Mutations in a nanobody designed against a bacterial SinR family protein

Target, a bacterial SinR family protein or one domain of it: MTTYIVGYDLTRKDGHDYTNLIDALKGFPNWWHCLDSTWIIISNQTSVEIRDALMTHMHKDDRLLVAQHTGSAAWFGFNDNCSDWLRKNL

Starting nanobody, numbered sequentially along the chain like the target: QVKLEESGGGLVQAGGSLRLSCAASERIDKRATRAWFRQAPGAEREFVAVIGWRGKITYYADSVKGRFTISRDNAKVTVYLQMNNLKREDTAVYFCAVSDSNMSPIDPKFSDYWGQGTQVTVSS

Backbone model:
């Protein structure tokens, strides 16, 4: 299992449905979404496989980054459950 | 207020099969993640399987991979666990769970709603 930081900019707001993107993100074995546009996911897939799976639910003008987390993290301002998840999984 | 009701448990011989069901008493957010956990006597509740709302993405604990299949019927607001080639170590109370939180329900701490459980006993 590998931990990834996933960030996006979604450029469509009126009439565009990103429900499929959100469902794809929630379909990974373990995930965290305590930021507006940043997720942490845990998966056996590679960063390329994750990017390819997610981008099929995105518009051509949207932006996506998938980066492997490698062991150093710090955070501020999250509630207890969000922080506990980070402590356990990062 | 969501109530979850598991059914389909019982006594089965090793190598046999069972199908568990978990129905919700009322509509839940169709995007909610559905999961199965189990708890053997004297053990902590452990993850078994999870399914996303579209049914395309599933994840299984290593101990059940290849033998168990999770599925869902959104029209009936029901999730299923098909358990094949059952082993004595599969004996447990099986719980279904729903999470509508900001985190995956794979850790039971982060699940919002639980069923009361159904007993599965695998003999000989």
């Amino acid at each position: 299992m590998t931990t990834y930081i996933v960030g996006y900019d979604l450029t469509r707001k009126d009439g565009h449905d990103y429900t499929n993107l959100i469902d794809a993100l929630k379909g990974f074995p373990n995930w965290w979404h305590c930021l507006d546009s940043t997720w942490i996911i845990i998966s056996n897939q590679t960063s390329v496989e994750i990017r390819d799976a997610l981008m099929t639910h995105m518009h051509k003008d949207d932006r996506l980054l998938v980066a492997q987390h490698t062991g150093s993290a710090a955070w501020f301002g999250f509630n207890d459950n969000c922080s506990d998840w980070l402590r356990k999984n990062l | 207020q969501v109530k979850l009701e598991e059914s389909g448990g019982g006594l089965v011989q090793a190598g046999g099969s069972l199908r568990l069901s978990c129905a919700a008493s009322e509509r839940i957010d169709k995007r909610a993640t559905r999961a199965w956990f189990r708890q053997a006597p004297g053990a902590e509740r452990e993850f078994v399987a999870v399914i996303g709302w579209r049914g395309k993405i599933t994840y299984y604990a290593d101990s059940v991979k290849g033998r168990f299949t999770i599925s869902r019927d959104n029209a009936k607001v029901t999730v299923y666990l098909q358990m094949n080639n059952l082993k004595r170590e599969d004996t447990a109370v099986y719980f279904c769970a729903v999470s509508d939180s900001n985190m995956s329900p794979i850790d039971p701490k982060f699940s919002d709603y639980w069923g009361q459980g159904t007993q599965v006993t695998v003999s000989s």

All structures and binding outcomes described here came from a predictive model and were not measured.

In round 1, Ser104Tyr was expected to decrease binding sharply relative to the starting design. The binder's Ser104, in CDR3, had hydrogen-bonded to the backbone of target Pro29, rested against Asn30 and Trp31, and paired backbone to backbone with Trp31. Tyrosine yielded no reliable complex, suggesting too little room for a ring beside this target strand.

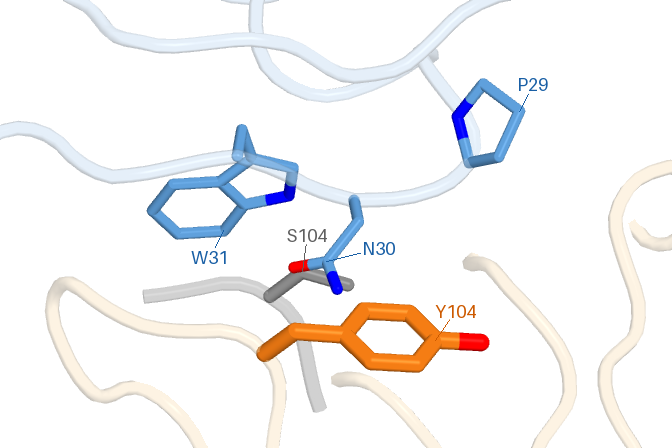
Ser104Tyr beside target Pro29, Asn30 and Trp31, with the old side chain gray, the new one orange and target residues blue. In every panel, a dashed line is a polar contact in that particular model; the text counts only contacts that most of the models share.

In round 2, Ser104Lys made the predicted association less favorable than that of the starting design. Again the binder could not be placed with confidence. Lysine, though flexible, was probably too long to replace serine's close polar contact, and the starting design remained the running best.

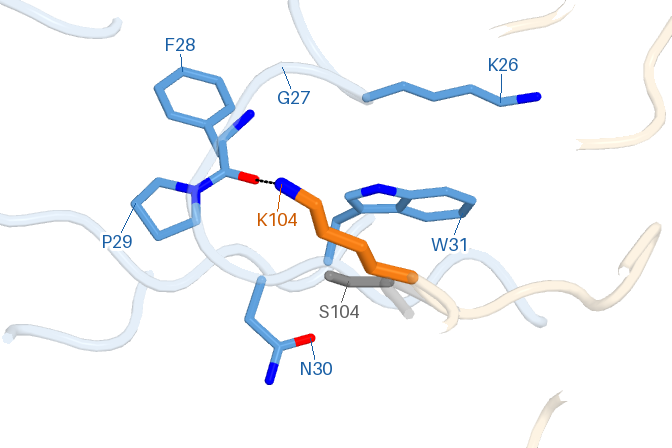
Ser104Lys with target residues Lys26 through Trp31.

In round 3, modelled binding after Trp53Arg+Arg54Thr remained comparable. In CDR2, Trp53 had lain against target Thr19, while Arg54 had hydrogen-bonded to Asn20 and touched Asp23. Neither replacement held a steady contact, so those helix contacts apparently contributed little at this stage. The pair was not kept.

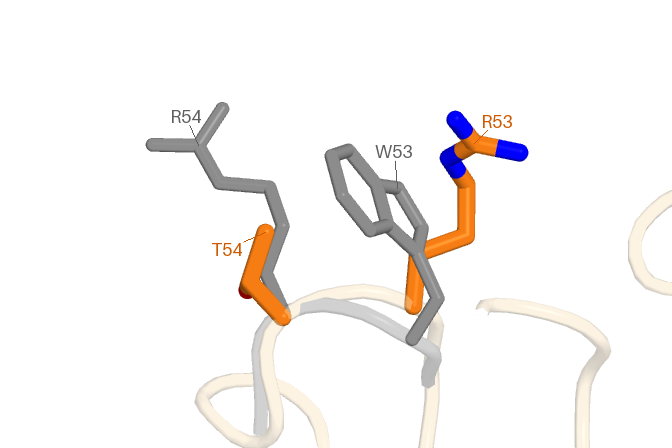
Trp53Arg+Arg54Thr, with the old binder laid onto the new pose and no target residue close enough to draw.

Round 4 tested Met103Val, and predicted binding improved. The CDR3 methionine had touched target Trp32, Asn81, Cys82 and Trp85, whereas valine kept only the two tryptophans. A compact, branched side chain may have fitted these rings at less cost in flexibility. This variant became the running best.

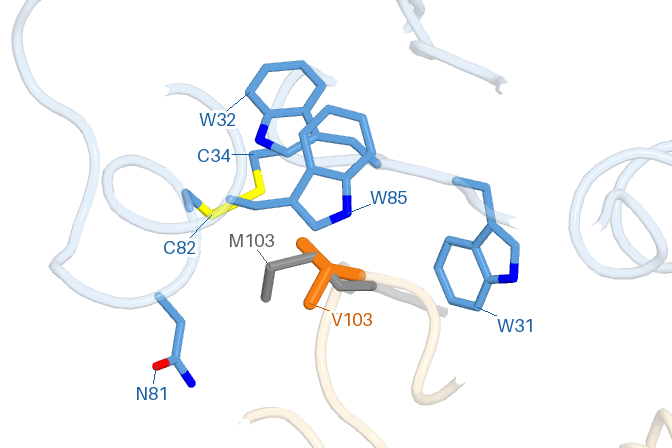
Met103Val among target Trp31, Trp32, Cys34, Asn81, Cys82 and Trp85.

Swapping in Arg31Lys+Gly52Thr+Ser99Glu in round 5 gave a weaker predicted binder. Position 31 in CDR1 lost a marginal contact with target Thr19. Positions 52 and 99, previously without steady contacts, reached target Lys26 and Trp31, respectively. These added contacts did not explain the decline, and the set was dropped.

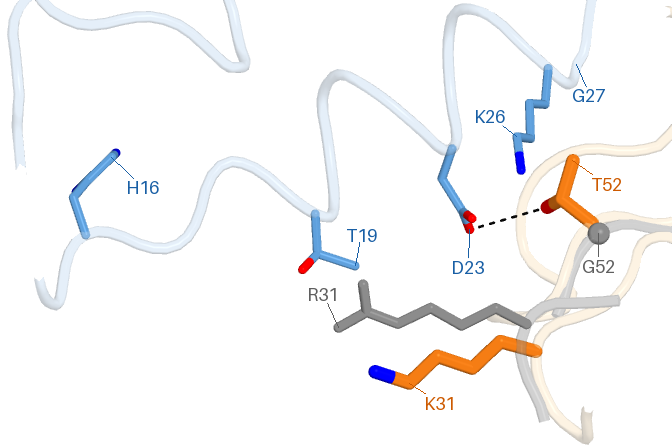
Gly52Thr and Arg31Lys near target His16, Thr19, Asp23, Lys26 and Gly27.

In round 6, Ile57Tyr+Asp100Asn+Asn102Lys+Ile106Leu was expected to increase binding relative to the running best. Tyr57 retained isoleucine's contacts with target Asp23 and Gly27, reached Ala24 and hydrogen-bonded to target His57. Lys102 preserved the backbone bond to target His33 but packed against Cys34 instead. Leu106 kept target Asn30 and lost Pro29, and position 100 stayed out of contact. Binder Arg54 also gained a salt bridge to target Asp17. Broader coverage of the helix may have helped, although no mutation was isolated. All four were carried forward.

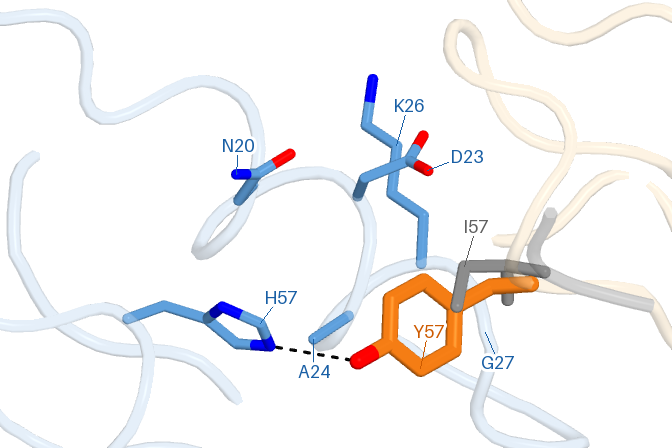
Ile57Tyr with target Asn20, Asp23, Ala24, Lys26, Gly27 and His57.

In round 7, the binder carrying Lys30Ser+Thr58Glu+Ser104Gly+Pro105Gln was strongly disfavored in the prediction, and the set was discarded. No dependable pose emerged. Binder Lys30 had hydrogen-bonded to target Thr19, and Ser104 to Asn30 and Trp31, while Thr58 and Pro105 had only grazed the target. Losing both the serine hydroxyl and proline's rigidity could have loosened CDR3.

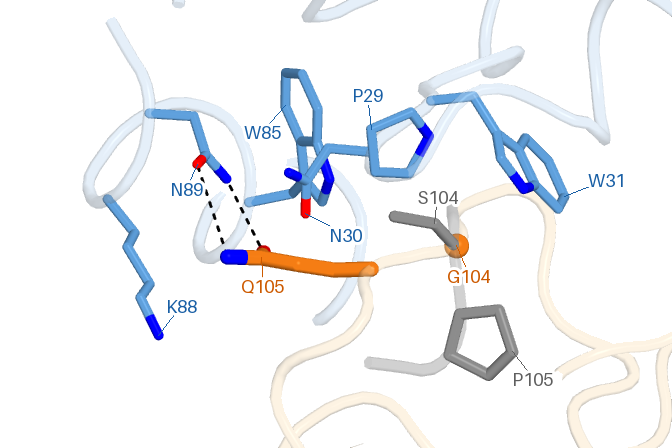
Ser104Gly and Pro105Gln near target Pro29, Asn30, Trp31, Trp85, Lys88 and Asn89.

In round 8, computed binding after Ser104Val deteriorated greatly. Valine preserved the packing against target Asn30 and Trp31 and the backbone pairing, but lost serine's other hydrogen bonds to both residues. This suggested that the site needed a hydroxyl as well as a small side chain. Serine was retained.

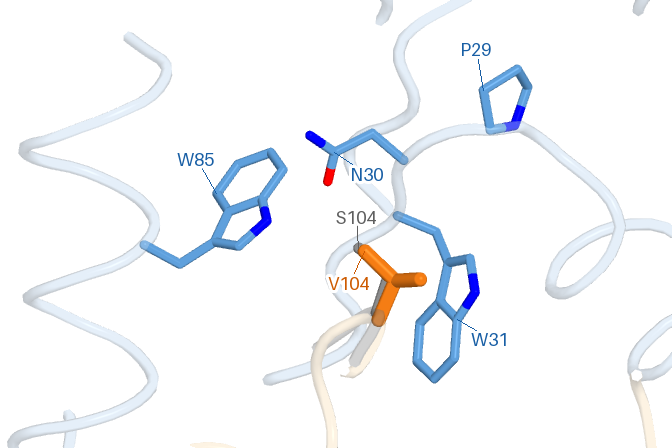
Ser104Val with target Pro29, Asn30, Trp31 and Trp85.

Round 9 examined Arg54Tyr+Tyr59Ile, and predicted binding worsened markedly. Position 54 gave up its salt bridge to target Asp17 and hydrogen bond to Asn20, settling against Asp23, Ala24 and Gly27. Ile59 kept target Pro29 and added Met1. The pose shifted, and binder Arg31 and Trp53 lost backbone hydrogen bonds to the helix, a plausible cost. Neither mutation was kept.

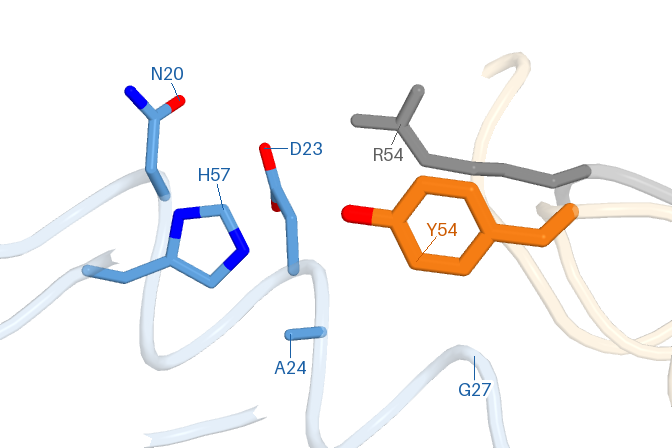
Arg54Tyr, with the old binder laid onto the new pose, near target Asn20, Asp23, Ala24, Gly27 and His57.

With Arg54Thr+Tyr57Leu+Lys102Arg+Leu106Ile swapped in for round 10, the binder was predicted to be weaker. Thr54 exchanged arginine's contacts for a hydrogen bond to target Asp23, and Leu57 lost the bond to target His57. Arg102 leaned on target His33 rather than Cys34, while Ile106 only brushed Pro29 and Asn30. Binder Ser104 also lost two hydrogen bonds, which may have outweighed any gains. The running best stood.

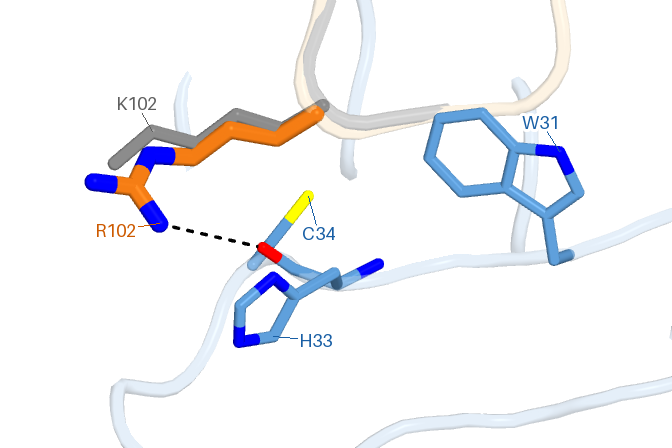
Lys102Arg beside target Trp31, His33 and Cys34.

In round 11, Ser99Glu alone was expected to decrease binding and was not kept. Where serine had made no steady contact, the CDR3 glutamate formed a salt bridge with target Lys26 and packed against Trp31. However, binder Arg31 lost its backbone bond to that same lysine, and Phe110 lost target Asn81. The new charge pair may have come at the expense of existing contacts.

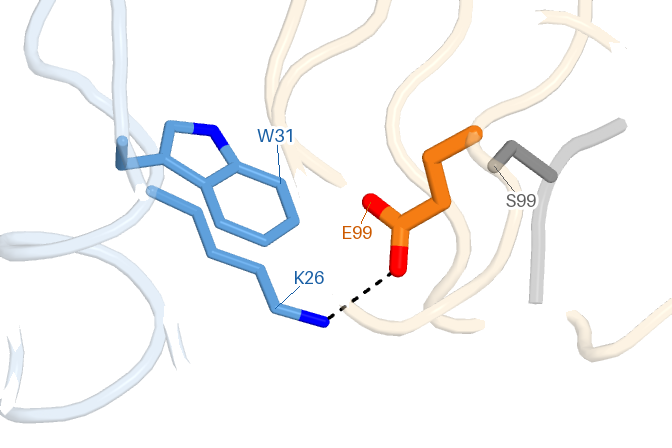
Ser99Glu with target Lys26 and Trp31.

In round 12, Gly52Thr+Phe110Tyr was predicted to favor association over the running best. Glycine had scarcely reached target Asp23, whereas Thr52 hydrogen-bonded to it and packed against Lys26. Tyr110 kept phenylalanine's contact with target Asn81, added packing on Trp85, and hydrogen-bonded to Asp84 and the Trp85 backbone. Each new hydroxyl plausibly found a polar partner, though their contributions were not separated. Both were carried forward, even though binder Tyr57 lost its bond to target His57.

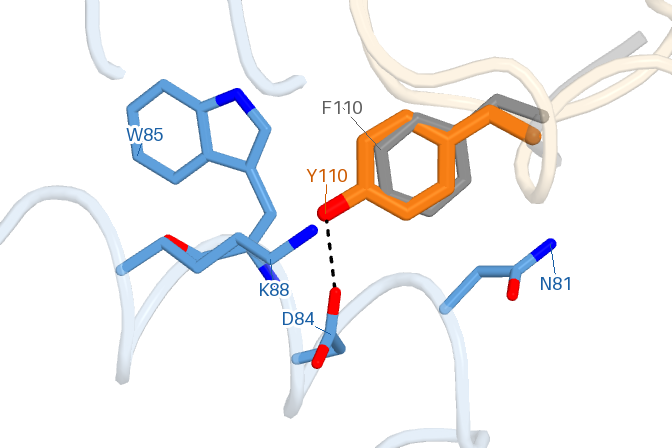
Phe110Tyr with target Asn81, Asp84, Trp85 and Lys88.

In round 13, modelled binding after Ile28Thr+Arg54Thr+Ser101Gly improved, giving a new running best. Thr54 let go of target Thr19 and Asn20 and added a side-chain hydrogen bond to Asp23, alongside the existing backbone bond. Position 28 remained out of contact, and position 101 remained marginal. A cluster of short hydrogen-bond donors probably suited the Asp23 carboxylate, but the mixed results with Thr54 in rounds 3 and 10 argued against a general benefit.

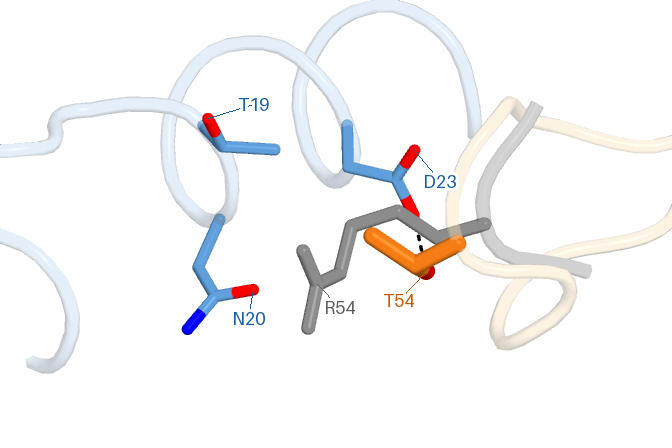
Arg54Thr near target Thr19, Asn20 and Asp23.

Round 14 introduced Thr52Arg+Leu106Tyr+Lys109Arg, and predicted binding fell steeply. Arg52 replaced the hydrogen bond to target Asp23 with a salt bridge but brought positive charge near Lys26. Tyr106 added a bond to the target Pro29 backbone, and Arg109 kept lysine's salt bridge to Asp84. Binder Arg31, Trp53 and Thr54 all lost backbone bonds to the helix, suggesting that added bulk disturbed the close fit. The set was dropped.

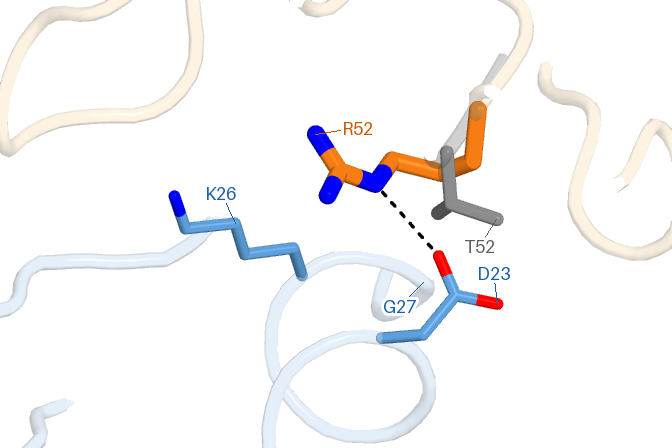
Thr52Arg with target Asp23, Lys26 and Gly27.

Swapping in Ser99Glu+Asp107Glu+Ser111Val in round 15 produced a stronger predicted binder, and all three were kept. Glu99 again engaged target Lys26 and Trp31, but this time binder Arg31 retained its backbone bond to Lys26. Glu107 preserved aspartate's salt bridge to target Lys88 and its proximity to the like-charged Asp84, while position 111 stayed out of contact. Binder Ser104 regained its bond to target Pro29. The contrast with round 11 suggested that the effect of Glu99 depended on the surrounding sequence.

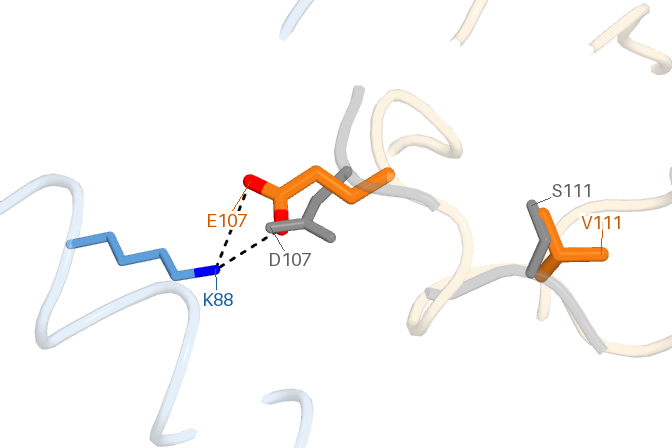
Asp107Glu and Ser111Val with target Lys88.

In round 16, Arg31Tyr+Ser104Gly+Glu107Arg was expected to decrease binding substantially, and it was not adopted. The complex could not be modelled reliably. The mutations replaced an arginine packed against target Thr19 and Ile22, removed the Ser104 hydroxyl, and put a positive charge where glutamate had paired with target Lys88. Any of these could have contributed.

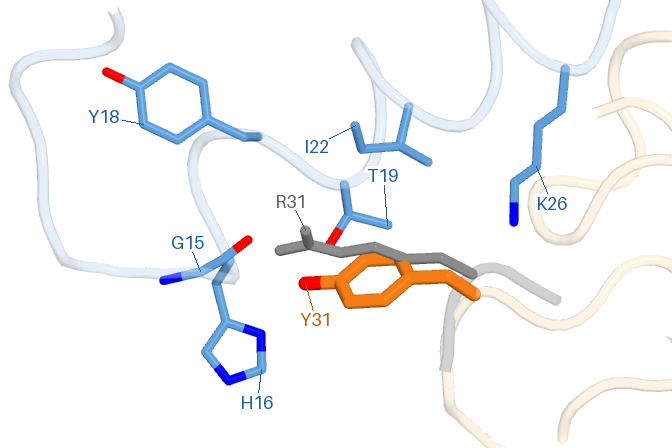
Arg31Tyr, with the variant laid onto the earlier design's pose, near target Gly15, His16, Tyr18, Thr19, Ile22 and Lys26.

In round 17, predicted association was heavily disfavored for the binder carrying Thr54Ile+Leu106Val+Tyr110Asn. Ile54 added packing on target Thr19 and Asn20 but lost the side-chain bond to Asp23. Val106 only skimmed target Pro29 and Asn30, and Asn110 lost tyrosine's hydrogen bonds and its packing on Trp85. Both contact patches appeared to have been eroded, and the running best was unchanged.

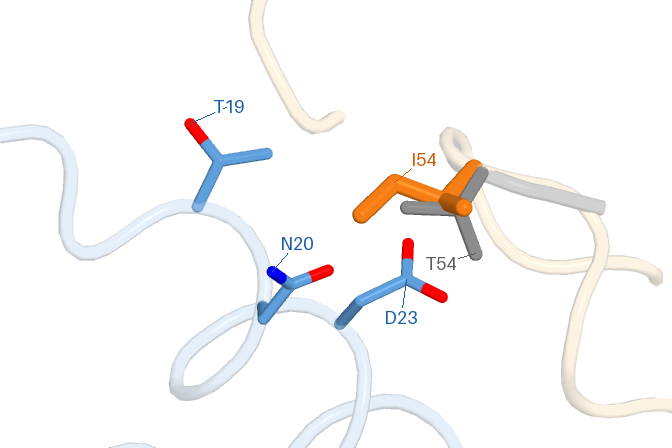
Thr54Ile beside target Thr19, Asn20 and Asp23.

In round 18, computed binding after Thr52Lys deteriorated severely. Threonine had hydrogen-bonded to target Asp23 and packed against Lys26, whereas lysine gave no credible pose. As with arginine in round 14, a long, positive side chain probably suited neither the narrow space nor the neighboring target lysine.

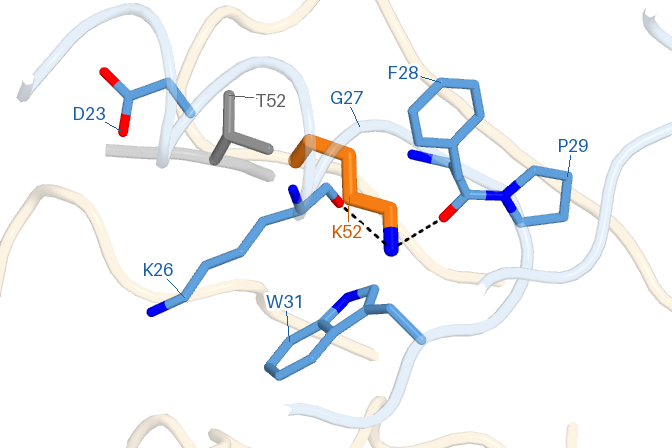
Thr52Lys with target Asp23, Lys26, Gly27, Phe28, Pro29 and Trp31.

The best design overall came from round 15 and combined the mutations of rounds 4, 6, 12, 13 and 15. It was predicted to bind far better than the starting design, with a confidently modelled interface.

Final nanobody: QVKLEESGGGLVQAGGSLRLSCAASERTDKRATRAWFRQAPGAEREFVAVITWTGKYTYYADSVKGRFTISRDNAKVTVYLQMNNLKREDTAVYFCAVENGKVSPLEPKYVDYWGQGTQVTVSS

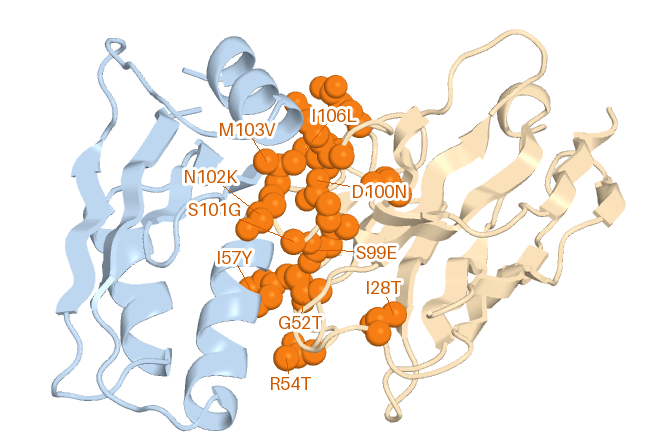
The whole final complex, with the target pale blue, the binder pale orange and side chains that differ from the start shown as orange spheres.

The predictions favored a CDR3 that paired its backbone with target Trp31 and His33, with serine at binder position 104 bonding to the Pro29 to Trp31 stretch and a compact valine at 103 against Trp32 and Trp85. Support for these two choices came from single mutations, whereas the remaining preferences were inferred from combinations and contacts. On the target helix bearing Asp23 and Lys26, the favored binder had short hydroxyl side chains at 52 and 54, tyrosine at 57, and backbone bonds from 31, 53 and 54. Near target Asp84, Trp85 and Lys88, it had tyrosine at 110, a positive residue at 109 and an acidic one at 107.

The predictions argued against larger or hydroxyl-free replacements at 104 and long, positive side chains at 52. They also disfavored variants that gained side-chain contacts while losing backbone bonds to the helix. Even the salt bridge from binder Glu99 to target Lys26 appeared in a favored design only when the neighboring backbone bond survived.